The target was a RES domain-containing protein from Cyanophyceae, possibly one domain of a longer chain.

Target sequence: MVLLYRISKAKYATDLSGEGARLFGGRWNLKGTPVIYTSDSTALATLETLVHFSLELVPQDFSIVTLNLPDELSTYELNFQDLPNKWWVNPAPSKLARVGQKWFEKNLEIALVVPSFVIPASEGRNYILNPKHPDFSKIEIVSVTKYIYDSRFFS

Starting minibinder, 66 residues: GEAARNRRIIRIGERLLAIAEEELRRGDDSPENRTLIRDVRLFLAFWRARAENPDYDFDEFAREYQ

The site on the target combined helical residues, including L47, L50, V51, R152 and F153, with loops carrying K86 to W88 and S116 to S122. All structures and outcomes described here were computed, so each shift in binding is a prediction rather than a measurement. Each mutant was made from, and compared with, the best binder up to that point, called the reference. The first reference was the starting design, which could not be placed reliably on the target.

## Mutant 1: D59Y

Binder D59, in helix 3, had no assignable contacts. Relative to the reference, D59Y strengthened the predicted association with the target, and it was kept. Y59 lay against target W87 and W88 and hydrogen-bonded to W87. An aromatic ring probably suited these tryptophans better than a carboxylate, which is costly to bury.

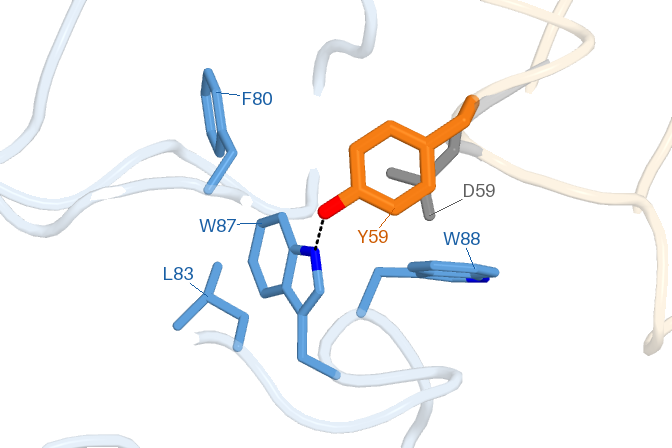
D59Y near target F80, L83, W87 and W88, with the old side chain gray, the new one orange and target residues blue. Dashes in these pictures mark polar contacts in a single prediction; the text follows the consensus of the predictions, so the two can differ.

## Mutant 2: W47M

Binder W47, in helix 2, touched target V51 and F117 and hydrogen-bonded to the backbone of target V118. The W47M variant showed poorer predicted binding and was dropped. The binder no longer had a dependable placement, perhaps because flexible methionine could not replace a broad, rigid ring.

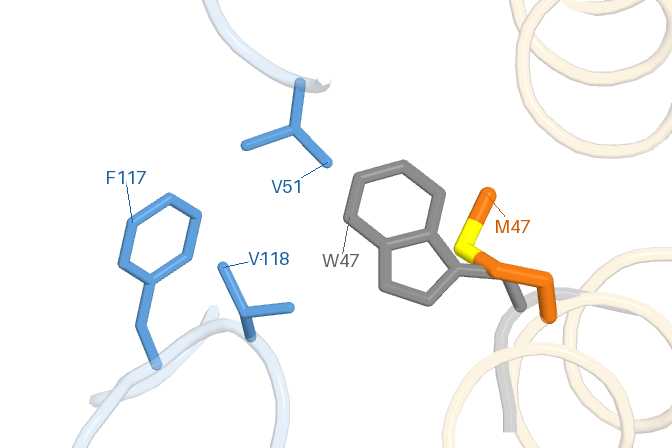
W47M beside target V51, F117 and V118.

## Mutant 3: W47F and F58W

W47F replaced the same tryptophan, while F58W enlarged a helix 3 residue that touched target W87, W88, F117 and P120. The predicted effect of the pair was stronger binding, and both were carried forward. F47 touched only target V118. W58 retained the old contacts, reached target F80 and hydrogen-bonded to the backbones of target S116 and F117, while binder A62 met target P120. The larger ring and its NH donor plausibly helped, although neither change was tested alone.

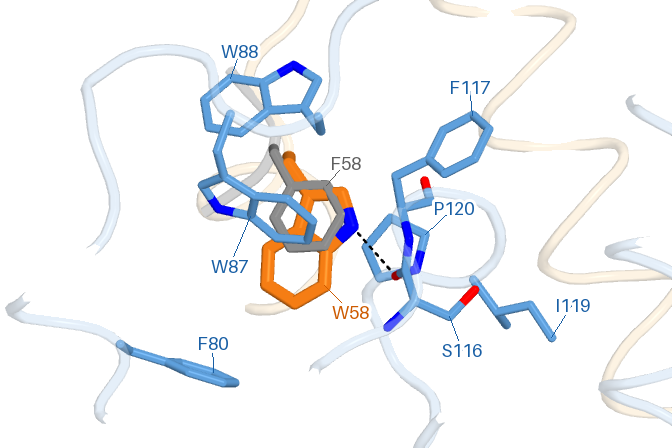
F58W among target F80, W87, W88, S116, F117, I119 and P120.

## Mutant 4: F47W and F61V

Binder F47 rested on target V118, and F61, in helix 3, on target P120. Relative to the reference, F47W with F61V weakened the modelled association, and neither was kept. W47 regained target V51 and the V118 backbone hydrogen bond, but V61 made no lasting contact, and binder L42 lost target I119 and A121. Removing the ring from P120 may have outweighed the gains, though the two effects could not be separated.

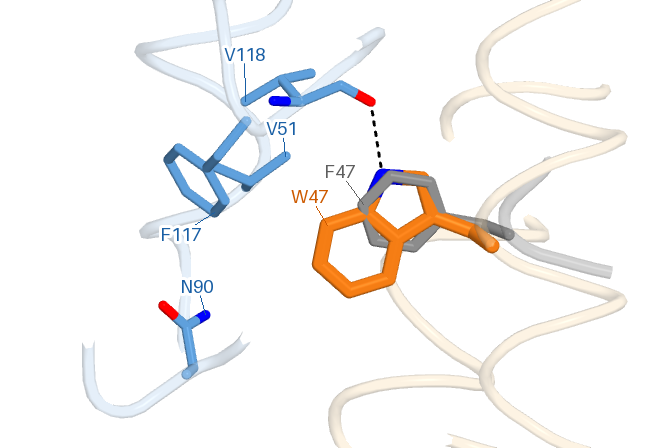
F47W with target V51, N90, F117 and V118.

## Mutant 5: I9Q and L42F

Binder I9, in helix 1, touched target V51, and L42, in helix 2, touched target I119 and A121. The double variant showed poorer computed binding and was discarded. Q9 still met V51, while F42 lay against target V118, I119 and P120. Binder R8 gained hydrogen bonds to the target backbone, but binder F43 lost target L47 and binder F46 lost P120. The bulkier F42 may have displaced its neighbors, or polar glutamine may have suited V51 less well.

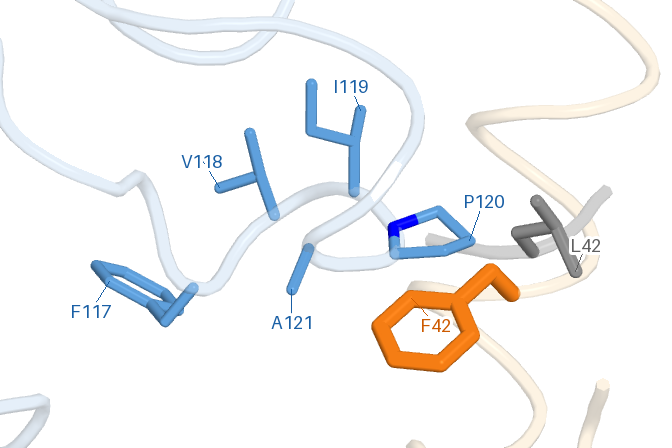
L42F along target F117 to A121.

## Mutant 6: I19V and V40E

Binder I19, in helix 1, contacted target D150, R152 and F153, and V40, in helix 2, contacted target L47. The expected effect of I19V with V40E was much weaker binding, so the reference stood. No reliable complex emerged. Placing a charge against L47 was a plausible cause, but shortening I19 could also have contributed.

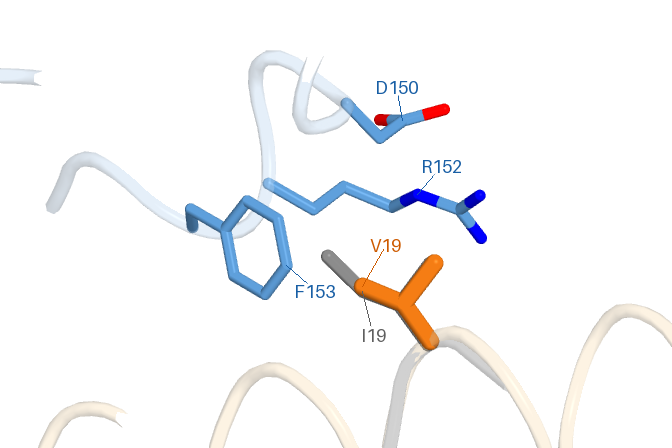
I19V laid onto the earlier design's pose, near target D150, R152 and F153.

## Mutant 7: L16V and F46R

Binder L16, in helix 1, sat against target Y149 and F153, and F46, in helix 2, against target P120. Together, L16V and F46R greatly weakened the predicted association and were dropped. The binder's position became uncertain. Valine may have fallen short of the target's rings, and arginine may have been a poor partner for the nonpolar proline.

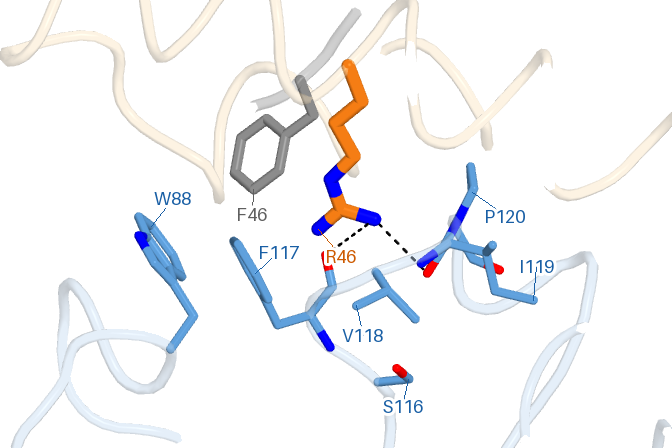
F46R with target W88 and S116 to P120.

## Mutant 8: V40L and A62I

Binder V40 touched target L47, and A62, in helix 3, touched target P120. The variant carrying V40L and A62I showed poorer modelled binding and was not kept. Both contacts persisted, and I62 also reached target A121. The contacts did not explain the decline, although crowding by either larger side chain was possible.

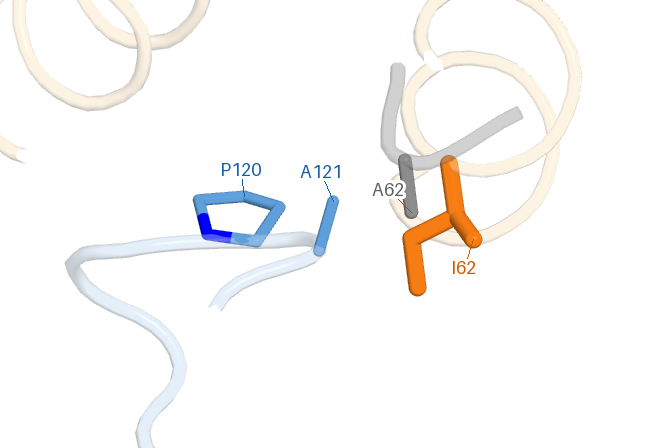
A62I next to target P120 and A121.

## Mutant 9: I12L

Binder I12, in helix 1, lay against target L50. The computed effect of I12L was stronger binding, and this mutant became the reference. L12 held on to L50 and added target F153. Moving the branch point outward apparently let a side chain of the same size bridge two hydrophobic residues.

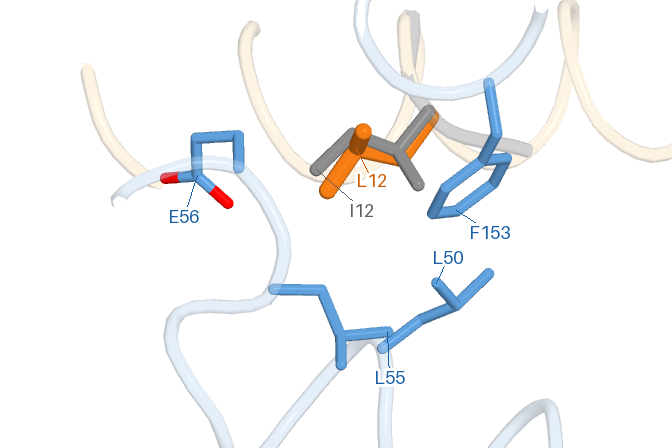
I12L among target L50, L55, E56 and F153.

## Mutant 10: R15K and F46Y

Binder R15, in helix 1, touched target F153 and hydrogen-bonded to the target backbone at F153 and S155. Binder F46 rested on target P120. Relative to the reference, R15K with F46Y strengthened the computed association, and both were retained. K15 and Y46 made the same contacts as their predecessors, leaving the gain unexplained. The positive charge and the aromatic ring were both preserved.

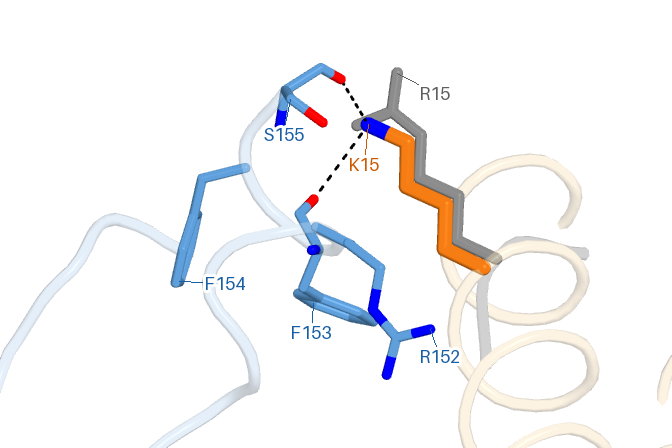
R15K beside target R152, F153, F154 and S155.

## Mutant 11: V40L and Y59A

Binder V40 touched target L47, while Y59 lay against target F80 and W88 and hydrogen-bonded to target W87. The variant with V40L and Y59A showed far poorer predicted binding and was discarded. L40 still met L47, but A59 had no persistent contact. Binder K15 and W58 also lost their hydrogen bonds to the backbones of target F153 and F117, respectively. Losing the tyrosine probably mattered, given mutant 1, but V40L had also appeared in the weaker mutant 8 and may have shared responsibility.

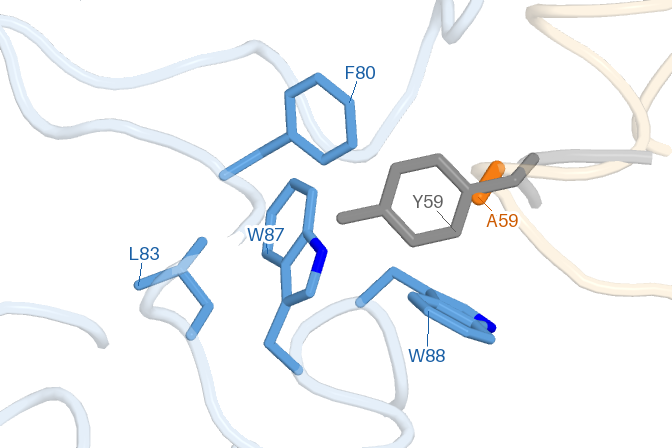
Y59A near target F80, L83, W87 and W88.

## Mutant 12: E23D, T35R and V40T

Binder E23, in helix 1, sat near the like-charged target D150. In helix 2, T35 grazed target A43 and V40 touched target L47. The predicted effect of the three changes was stronger binding, and all were carried forward. D23 formed a salt bridge with target R152, R35 only brushed target S41, A43, S122 and G124, and T40 stayed on L47. Binder F43 gained target L50, while binder D39 lost A43. Trading repulsion for attraction at position 23 was a plausible explanation, though no change was isolated.

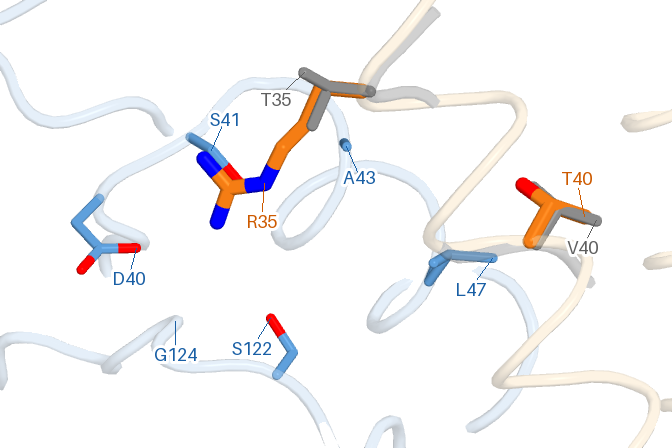
T35R and V40T with target D40, S41, A43, L47, S122 and G124.

## Mutant 13: D29T and Y65N

Binder D29, in a loop, had no regular contact with the target, and Y65, in helix 3, only skimmed target A121. Relative to the reference, D29T with Y65N did not appreciably alter the predicted association, and neither was adopted. T29 remained uninvolved and N65 still skimmed A121, suggesting that both positions were peripheral.

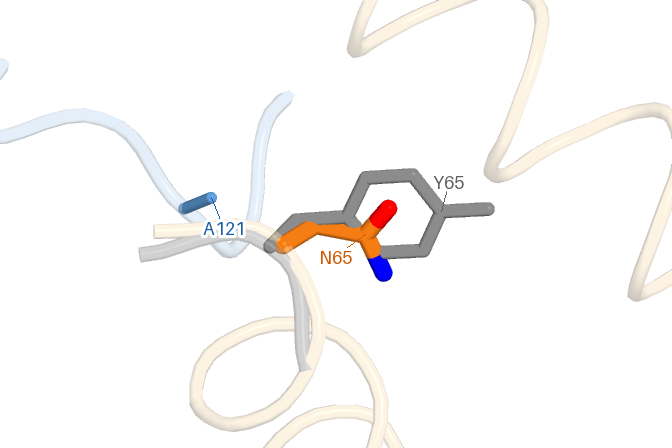
Y65N beside target A121.

## Mutant 14: W58A

Binder W58 nestled among target W87, W88, F117 and P120 and hydrogen-bonded to the F117 backbone. The W58A variant showed poorer computed binding, so tryptophan stayed. A58 touched only W88 and P120, the hydrogen bond disappeared, and binder A62 lost P120. Alanine was presumably too small to fill the space between the two target loops.

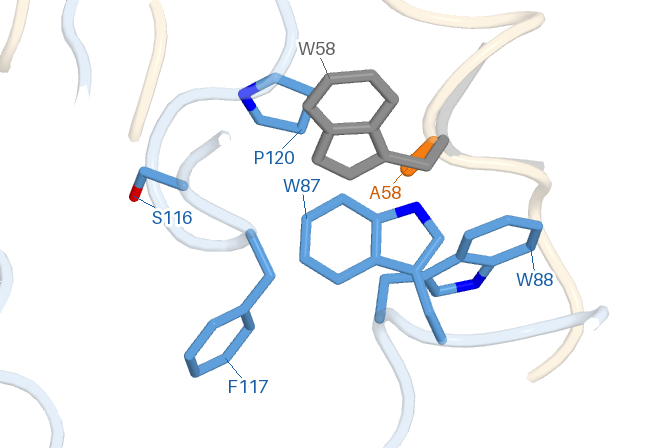
W58A among target W87, W88, S116, F117 and P120.

## Mutant 15: E52Q and D55E

Binder E52, in helix 2, made no sustained contact, while loop residue D55 formed a salt bridge with target K86. The expected effect of E52Q with D55E was binding neither much stronger nor much weaker, and the reference stood. Q52 found no partner and E55 kept the bridge, which probably explained the similarity. Binder R26 was no longer close to the like-charged target R152, without evident benefit.

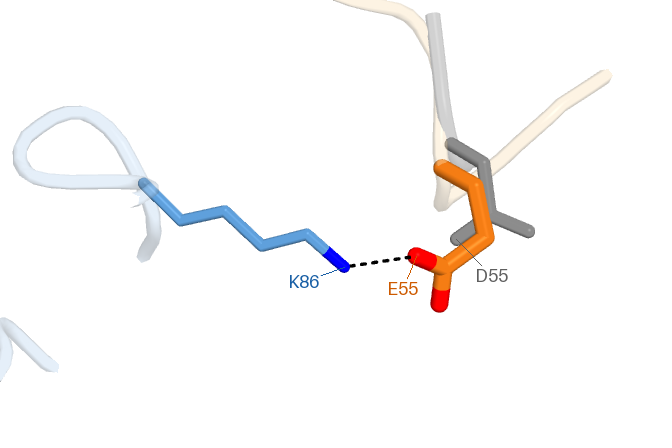
D55E opposite target K86.

## Mutant 16: D55E

Binder D55, the partner of target K86, was next changed alone. D55E left the modelled association about where it was and was not adopted. E55 preserved the salt bridge, and binder R8 gained a contact with target E56. The loop and the flexible lysine seemed able to accommodate either length of acid.

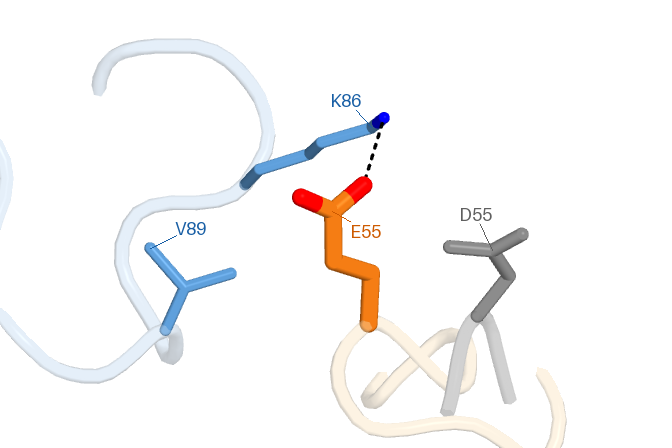
D55E with target K86 and V89.

## Mutant 17: G13R, L16M and D23E

In binder helix 1, G13 grazed target L50, L16 touched target T46 and Y149, and D23 paired with target R152. The triple variant showed much poorer predicted binding and was dropped. It could not be positioned with confidence. Arginine may have been too large for the glycine's space, methionine may have fitted less well than leucine, and glutamate may have undone the salt bridge, but their shares were unknown.

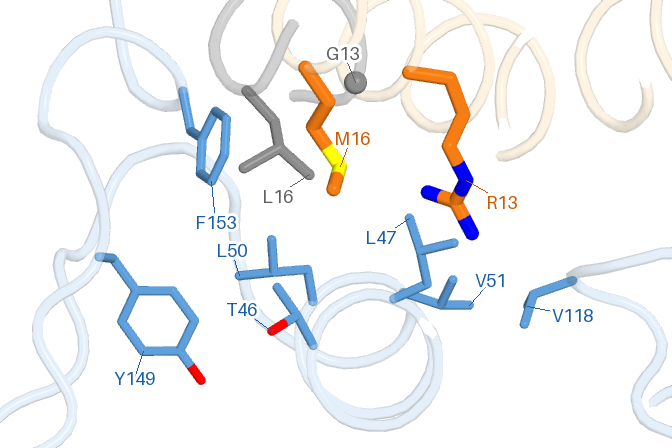
L16M and G13R with target T46, L47, L50, V51, V118, Y149 and F153.

## The resulting design

The best design was mutant 12, which carried I12L, R15K, E23D, T35R, V40T, F46Y, W47F, F58W and D59Y. It was predicted to bind far better than the starting design, with a confidently modelled interface.

Final sequence: GEAARNRRIIRLGEKLLAIAEEDLRRGDDSPENRRLIRDTRLFLAYFRARAENPDYDWYEFAREYQ

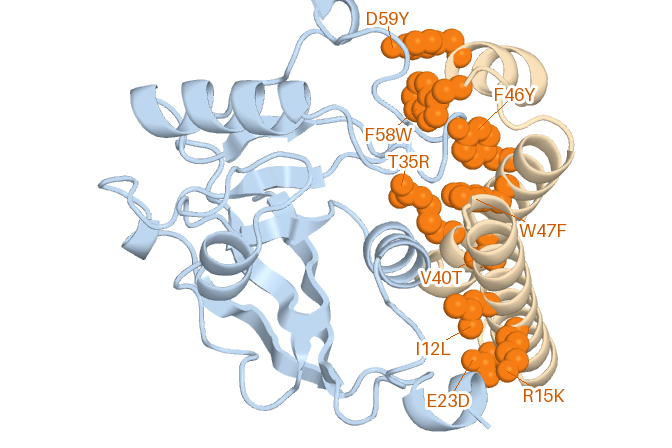
The final complex, with the target pale blue, the binder pale orange and side chains that differ from the start as orange spheres.

## What the predictions favored

The clearest preference was for large aromatics on binder helix 3, with tryptophan at 58 between the target's W87 and F117 loops and tyrosine at 59 against target W87 and W88. Both combined a broad ring with a hydrogen bond. On helix 1, leucine at 12 was preferred to isoleucine and spanned target L50 and F153. On helix 2, the better designs kept an aromatic at 47, near target V51 and V118.

Other preferences rested on combined changes and were less certain. The favored binder surrounded target P120 with aromatics at 46 and 61 and alanine at 62. Its L16 and I19 covered the region of target Y149 and F153, its L42 met target I119, and a compact valine or threonine at 40 faced target L47. Aspartate at 23 paired with target R152. Either acid served at 55, opposite target K86, while binder F43 touched target L47, L50, V51 and V118 but was never varied.

The predictions disfavored methionine at binder position 47 and alanine at 58. In combination with other changes, they also disfavored removing the rings at 59 or 61, placing charges at 13, 40 or 46, shortening 16 or 19, and adding bulk at 40, 42 or 62.